The target is a bacterial DUF4129 domain-containing protein.

Target sequence: MIRRYRRWRWWQAVGLAQLRIMAIEHWDPLNVYDSPKDAAVYDPYLERAGRMLRRGKGSDSLARYLGNVRTKAMHLDESETTDELFADRVVAWYSLEAPG

Starting nanobody, numbered sequentially along the chain: QVQLQESGGGLVQAGGSLRLSCAASGSIGRIMKMGWYRQAPGKQRELVAAITGGGGINYANSVKGRFTISRDNAANTVYLQMNSLKPEDTAVYYCNVLVLVGKTYLENYWGQGTQVTVSS

Predicted structure:
């Protein structure tokens, strides 16, 4: 509980902003990387990803969620490899950066 | 608050071509994506082609090389050029527009659909 709260506090202060940059660089299904005013477009989905990470969900669960965002919220085709690679990066990043 | 006007459907022989158009009007905030979906009788609606605001293009595998999506940003209009049409392309084709409202709210608008029928 205390670790989860510290991670939530860190998420609000730093984590979301870092993940937003990663999403623009490595995931970006709407191709907004050239449009800084739209950079927050993914935030609702990244917030849910943050909750999944705090609950200990792994790469497979996160990739499945990202795939649903792509196909169901954005009505784009599957890109299973992109979503899997991004999920791996996010889990690795969270393991290294979130407070212990 | 966004209205979509689709046109260009119809009946065509196999091997023929059609061009679909969809014009968006009204309170058109920031368009994040415009695209085409289709639904044949007894099948699920599927993505045909989409173009993002940043110019990224996505096609269903079944139409690659035959269909071309394009947009006119000044007219908020998306086009689908459909060449080498096959009977399996027969479906109702729907325009879809994804609009960003505020900073984070994505809202989908759908056209009423236009029938494309490809005879053998």
């Amino acid at each position: 509980m205390i670790r989860r709260y510290r991670r939530w506090r860190w998420w609000q202060a730093v984590g979301l902003a870092q993940l937003r940059i990663m999403a623009i660089e490595h995931w970006d299904p709407l191709n907004v990387y050239d449009s800084p005013k739209d950079a927050a477009v993914y935030d609702p989905y990244l917030e849910r990803a943050g909750r999944m990470l705090r609950r200990g969900k792994g790469s497979d669960s996160l990739a499945r969620y990202l795939g649903n965002v792509r196909t169901k919220a954005m009505h784009l085709d599957e890109s299973e490899t992109t979503d899997e690679l991004f999920a791996d990066r996010v889990v690795a990043w969270y393991s290294l950066e979130a407070p212990g | 608050q966004v209205q979509l006007q689709e046109s260009g459907g119809g009946l065509v022989q196999a091997g023929g071509s059609l061009r679909l158009s969809c014009a968006a009007s009204g309170s058109i905030g920031r368009i994040m994506k415009m695209g085409w979906y289709r639904q044949a009788p007894g099948k699920q609606r599927e993505l045909v082609a989409a173009i993002t605001g940043g110019g990224g293009i996505n096609y269903a595998n079944s139409v690659k090389g035959r269909f071309t999506i394009s947009r006119d940003n000044a007219a908020n209009t998306v086009y689908l050029q459909m060449n080498s049409l096959k009977p399996e392309d027969t479906a109702v084709y729907y325009c879809n527009v994804l609009v960003l409202v505020g900073k984070t709210y994505l809202e989908n608008y759908w056209g009423q659909g236009t029938q494309v029928t490809v005879s053998s």

All structures and binding effects here come from computation rather than measurement.

What happens when the binder takes M32R in CDR1 and G56I in CDR2?

Prediction: The pair brings a large predicted loss. M32 rests against target D38 and G56 only grazes target N31, but the variant cannot be placed reliably. Arginine might seem a natural partner for aspartate, yet this step cannot separate its effect from the isoleucine's.

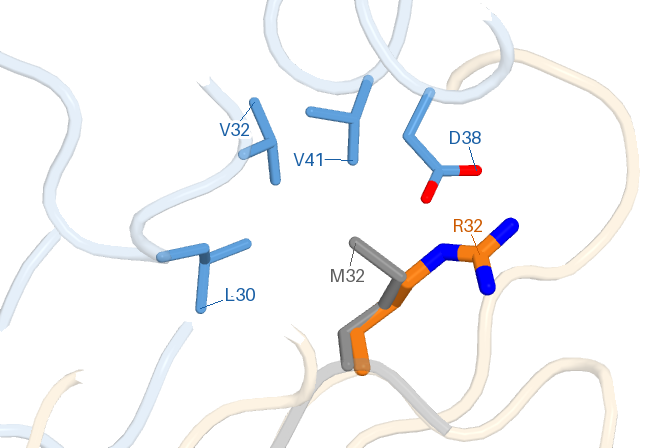
M32R, overlaid on the earlier pose near target L30, V32, D38 and V41, with the old side chain gray, the new one orange and target residues blue. In every panel, a dashed line is a polar contact in that particular model; some don't hold up in repeat predictions, and the text doesn't count them.

How does G54P in CDR2 fare?

Prediction: It is predicted to be beneficial and enters the incumbent, the best design so far. Glycine brushes target L30 and N31, and proline just as lightly brushes N31 and Y33. Binder T52 stops packing against N31, but neighboring G53 gains a backbone hydrogen bond with target L30. Proline probably acts by shaping the loop.

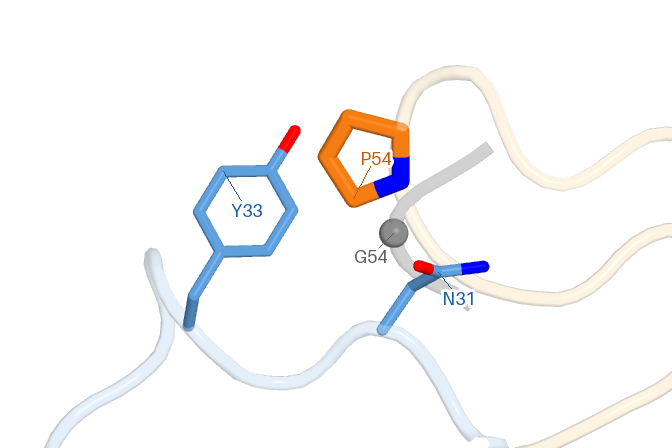
G54P beside target N31 and Y33.

What about K33D in CDR1 together with P54F?

Prediction: This design is far less likely to bind, by the model. Binder K33 hydrogen-bonds to the backbone of target M74 and H75 and lies against L76, while P54 makes little contact. No dependable pose emerges for the variant. Aspartate cannot donate lysine's hydrogen bonds, though the bulky phenylalanine may share the blame.

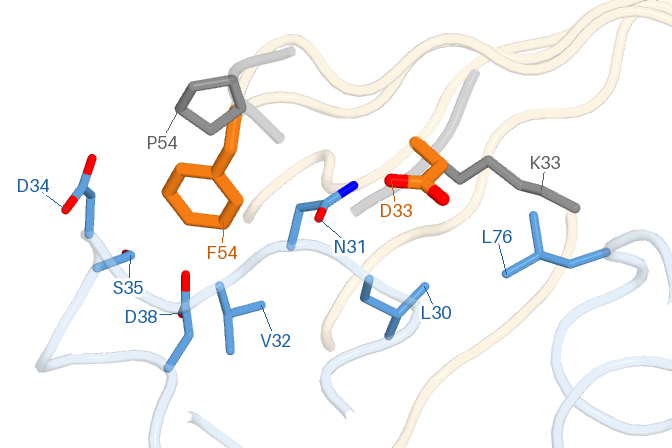
K33D and P54F, overlaid on the earlier pose near target L30, N31, D38 and L76.

What does M32V do alone?

Prediction: It is far inferior by the score. Methionine lies against target D38, and with valine the model finds no convincing arrangement. A long, flexible, uncharged side chain may fit here in a way that short, branched valine cannot.

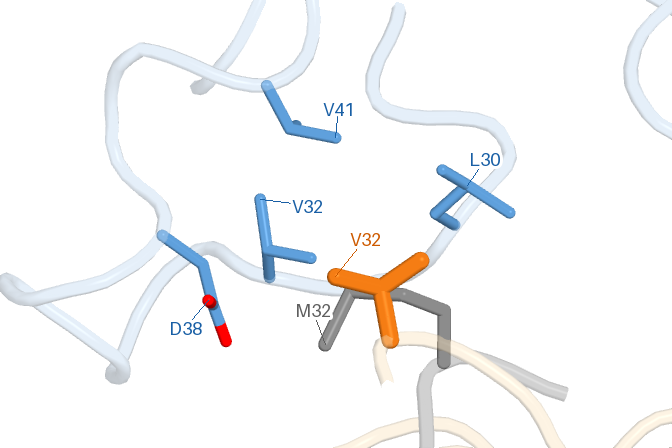
M32V near target L30, V32, D38 and V41.

What follows from L98F in CDR3?

Prediction: A large predicted loss follows. Leucine sits against target L30 and M74, whereas the phenylalanine variant has no trustworthy placement. Both side chains are hydrophobic, so the ring's size or shape is the likely trouble.

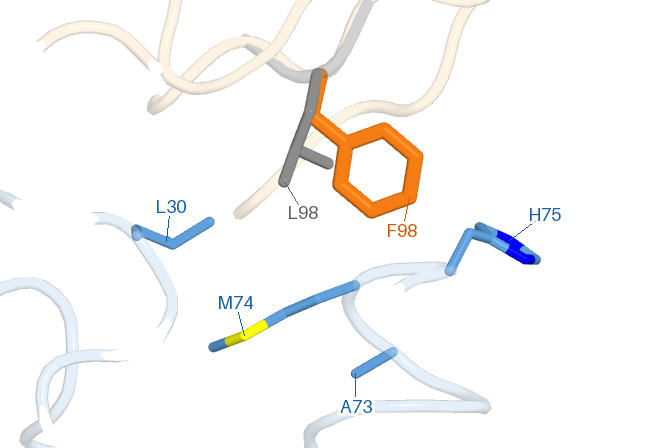
L98F, overlaid on the earlier pose near target L30, A73, M74 and H75.

How does T52I in CDR2 compare?

Prediction: It gives a predicted gain and joins P54 in the incumbent. Threonine touches target L30 and hydrogen-bonds to N31. Isoleucine keeps L30, reaches L76 and bonds to N31 through its backbone, although binder G53 loses its bond with L30. Extra nonpolar surface plausibly suits the two target leucines.

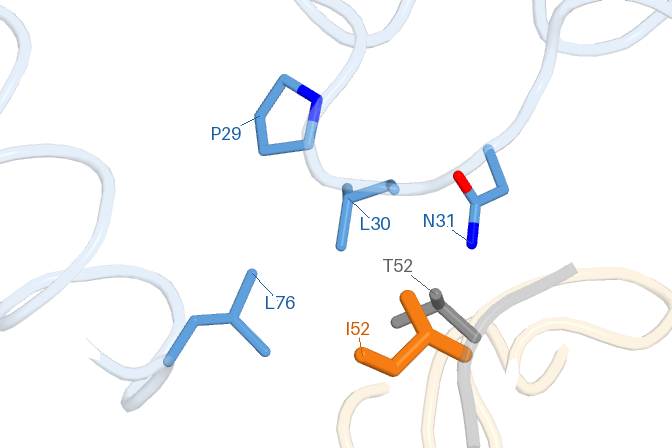
T52I among target P29, L30, N31 and L76.

What does L98F do with I52 in place?

Prediction: It is predicted to be strongly deleterious. Leucine still meets target L30 and M74, and the model again cannot settle on a pose with phenylalanine. The change at binder position 52 apparently makes no room for the ring.

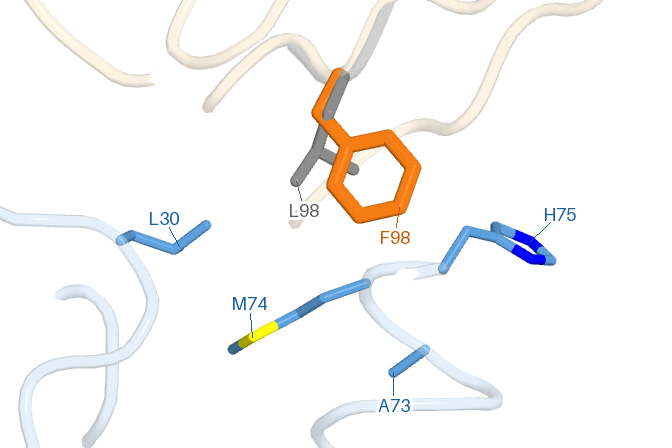
L98F, overlaid on the earlier pose beside target L30, M74 and H75.

And the isomer swap I52L?

Prediction: The leucine version is inferior by the score. It retains the contact with target L30 but gives up isoleucine's contact with L76 and backbone bond to N31. Branching next to the backbone, which threonine and isoleucine share, may matter as well as hydrophobicity.

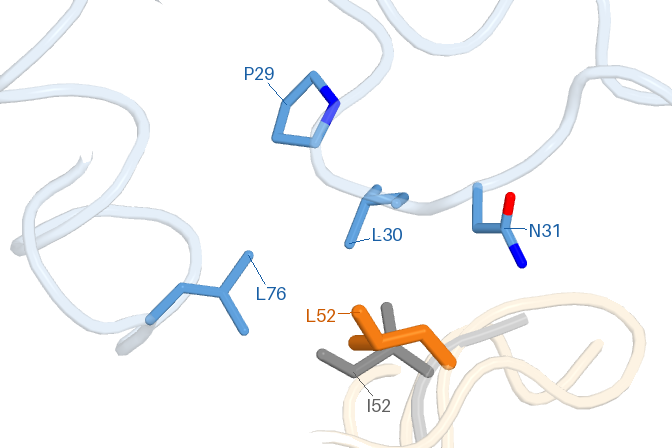
I52L near target P29, L30, N31 and L76.

What comes of combining R30W in CDR1 with P54Q?

Prediction: The combination is much less likely to bind, by the model. Binder R30 forms a salt bridge with target D38 and lies along K37, while P54 only skims N31. The variant's placement is uncertain. Tryptophan cannot supply the salt bridge, but this step does not isolate either change.

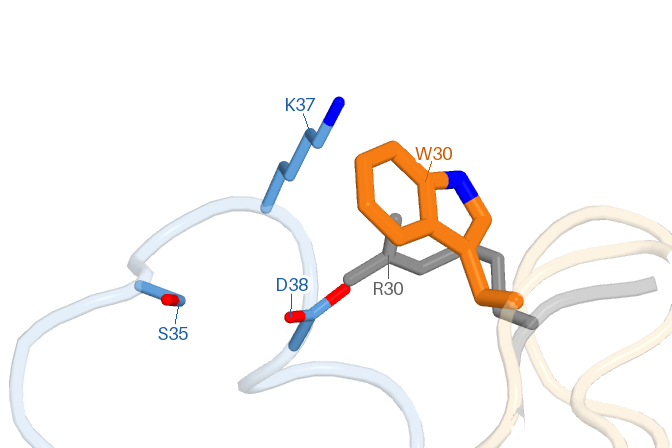
R30W near target S35, K37 and D38.

What is the effect of G56R in CDR2?

Prediction: It is predicted to be neutral, so the incumbent keeps glycine. Where glycine hardly reaches target N31, arginine packs against it and hydrogen-bonds to the backbone of P29. Elsewhere, binder N108 loses contact with target H75. The new contacts may be offset by that loss or by the cost of ordering a long side chain.

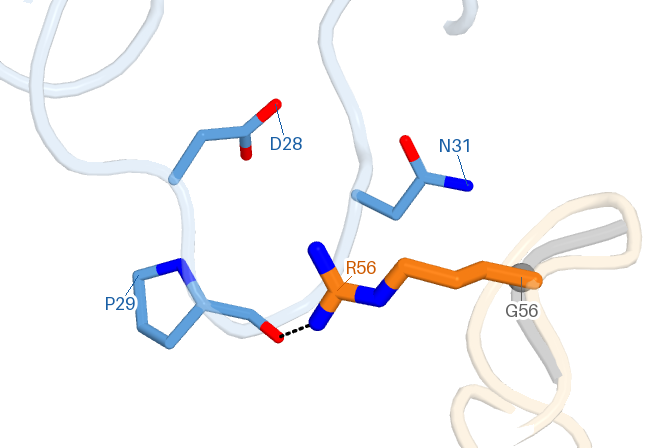
G56R beside target D28, P29 and N31.

How does R30W fare by itself?

Prediction: It produces a large predicted loss, with no credible pose, even without P54Q. Arginine sits near the like charge of target K37, but its salt bridge with D38 seems to outweigh any repulsion.

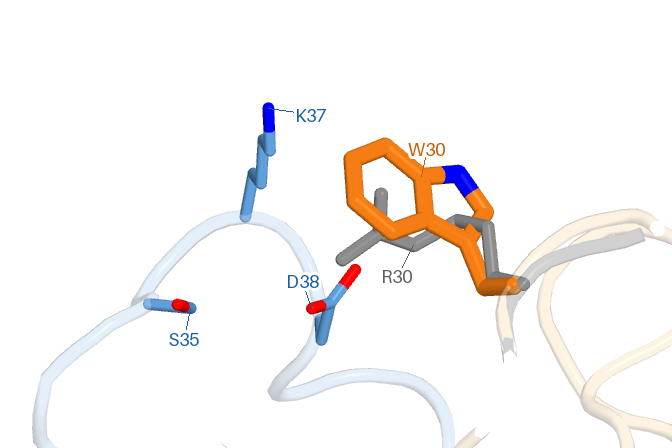
R30W alone, with target S35, K37 and D38.

What about the small, polar R30N?

Prediction: This too is far inferior by the score. Asparagine hydrogen-bonds to target D38, but the salt bridge and the packing along K37 disappear. Binder L98 also loses target L30, and binder N108 loses H75. Taken with tryptophan, this suggests that the position needs arginine's charge and reach.

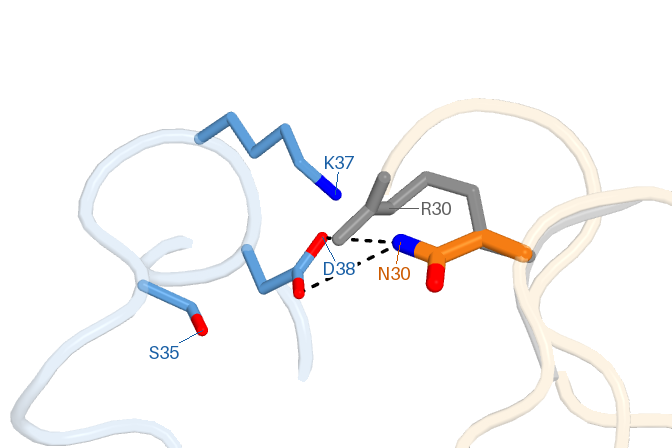
R30N with target S35, K37 and D38.

What happens when P54G restores glycine and T104S alters CDR3?

Prediction: Together they yield a predicted gain, and both pass into the incumbent. Position 54 stays in faint contact with target N31. Threonine touches target A40 and P44, while the smaller serine touches V41 and P44.

Binder G53 regains its backbone bond with target L30 and adds another to N31. Binder I52 now packs against N31 but loses its backbone bond there and its L76 contact, and N108 parts from target H75. CDR2 may be settling more favorably, though neither change can be credited alone.

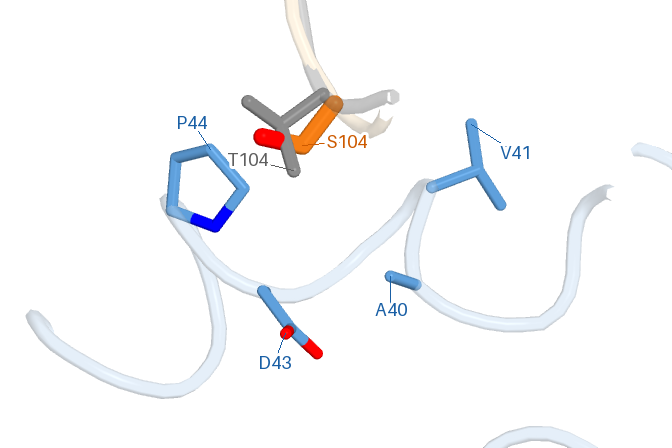
T104S near target A40, V41, D43 and P44.

What does I52G do to this design?

Prediction: It is predicted to be highly deleterious. Isoleucine covers target L30 and N31, and with glycine the binder's position is unresolved. Removing the side chain probably both leaves a gap and loosens CDR2.

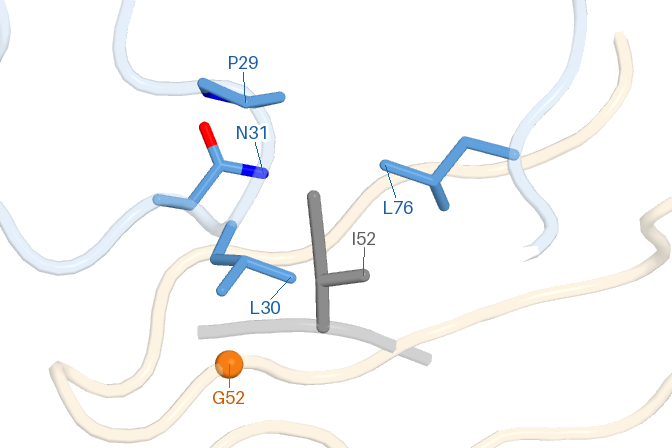
I52G near target P29, L30, N31 and L76.

How does L98F fare alongside G54 and S104?

Prediction: The result is once more a large predicted loss. Leucine's fit against target L30 and M74 gives way to an unreliable pose. The same outcome in three backgrounds points to a local limit on size or shape.

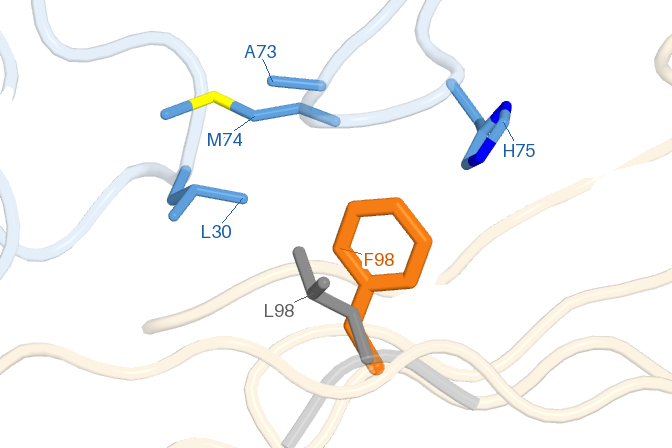
L98F among target L30, A73, M74 and H75.

What about L106P in CDR3?

Prediction: The model rates it far less likely to bind. Leucine spans target L30, V41 and Y45, while proline keeps only Y45. Binder M32 picks up target V41, and binder Y105 packs and hydrogen-bonds at target P44. However, binder L47 loses target D77, and I52 and G53 lose their hold on N31. Proline probably covers too little hydrophobic surface and distorts the loop.

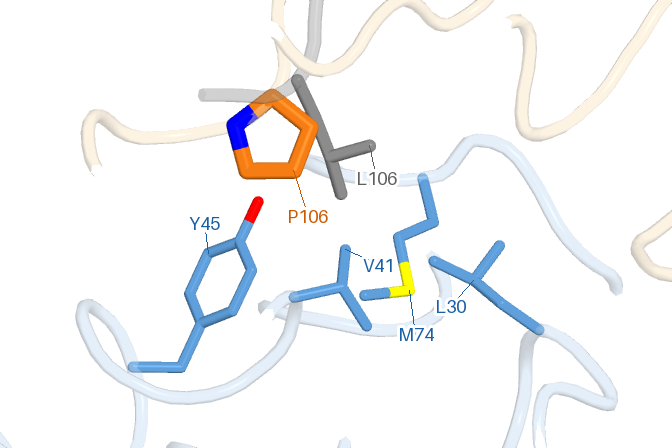
L106P near target L30, V41, Y45 and M74.

How does K33H compare?

Prediction: It is markedly inferior by the score. Lysine hydrogen-bonds to the backbone of target M74 and leans on L76, but histidine leaves the docking in doubt. Like the aspartate tried earlier, histidine is shorter and lacks a firm positive charge, so it may not reach or satisfy that backbone.

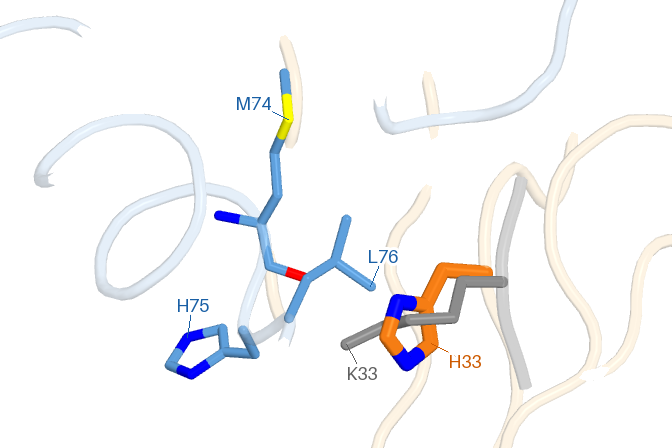
K33H beside target M74, H75 and L76.

What does L100V in CDR3 do?

Prediction: It is predicted to be deleterious, and the incumbent stands. Leucine packs against target D38 and V41, whereas valine only grazes V41. The shorter side chain appears to fall short of this surface.

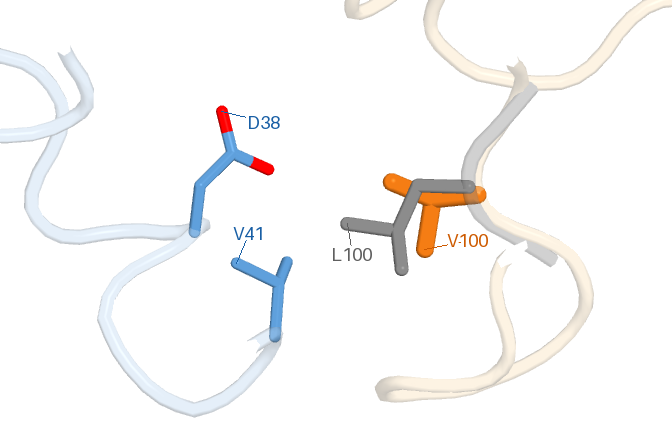
L100V near target D38 and V41.

The best design overall comes from the P54G and T104S step and differs from the start only by T52I and T104S. It is far superior to the start by the score, and its interface is modelled with confidence.

Final sequence: QVQLQESGGGLVQAGGSLRLSCAASGSIGRIMKMGWYRQAPGKQRELVAAIIGGGGINYANSVKGRFTISRDNAANTVYLQMNSLKPEDTAVYYCNVLVLVGKSYLENYWGQGTQVTVSS

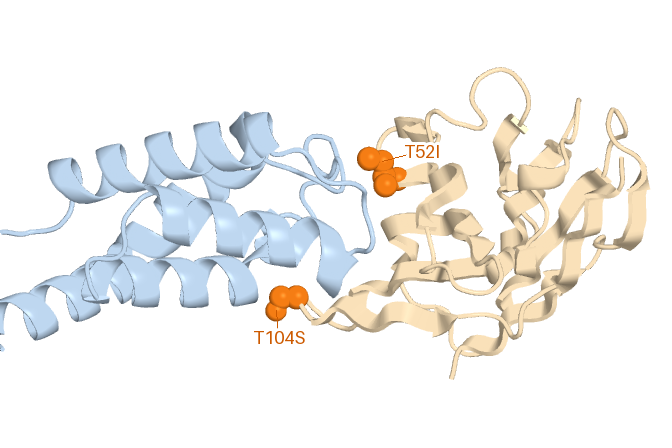
The final complex, with the target pale blue, the binder pale orange and side chains that differ from the start as orange spheres.

The predictions favor leucines at binder positions 98, 100 and 106, covering target L30 and the helical residues V41, Y45 and M74. They favor long side chains in CDR1: R30 pairing with target D38, M32 resting against it, and K33 reaching the M74 backbone and L76. In CDR2, isoleucine at 52 suits target L30 and N31, supported by the backbone bonds of G53. Binder Y37, L47, N108 and W110 meet the target between A73 and D77, but are not varied here.

There is more latitude at binder position 54, where glycine and proline both appear in improved designs, and at 56, which tolerates arginine. Serine at 104 is supported only together with G54. The predictions argue against replacing R30 or K33 with uncharged residues, shortening M32 or L100, and placing phenylalanine at 98, proline at 106, or leucine or glycine at 52.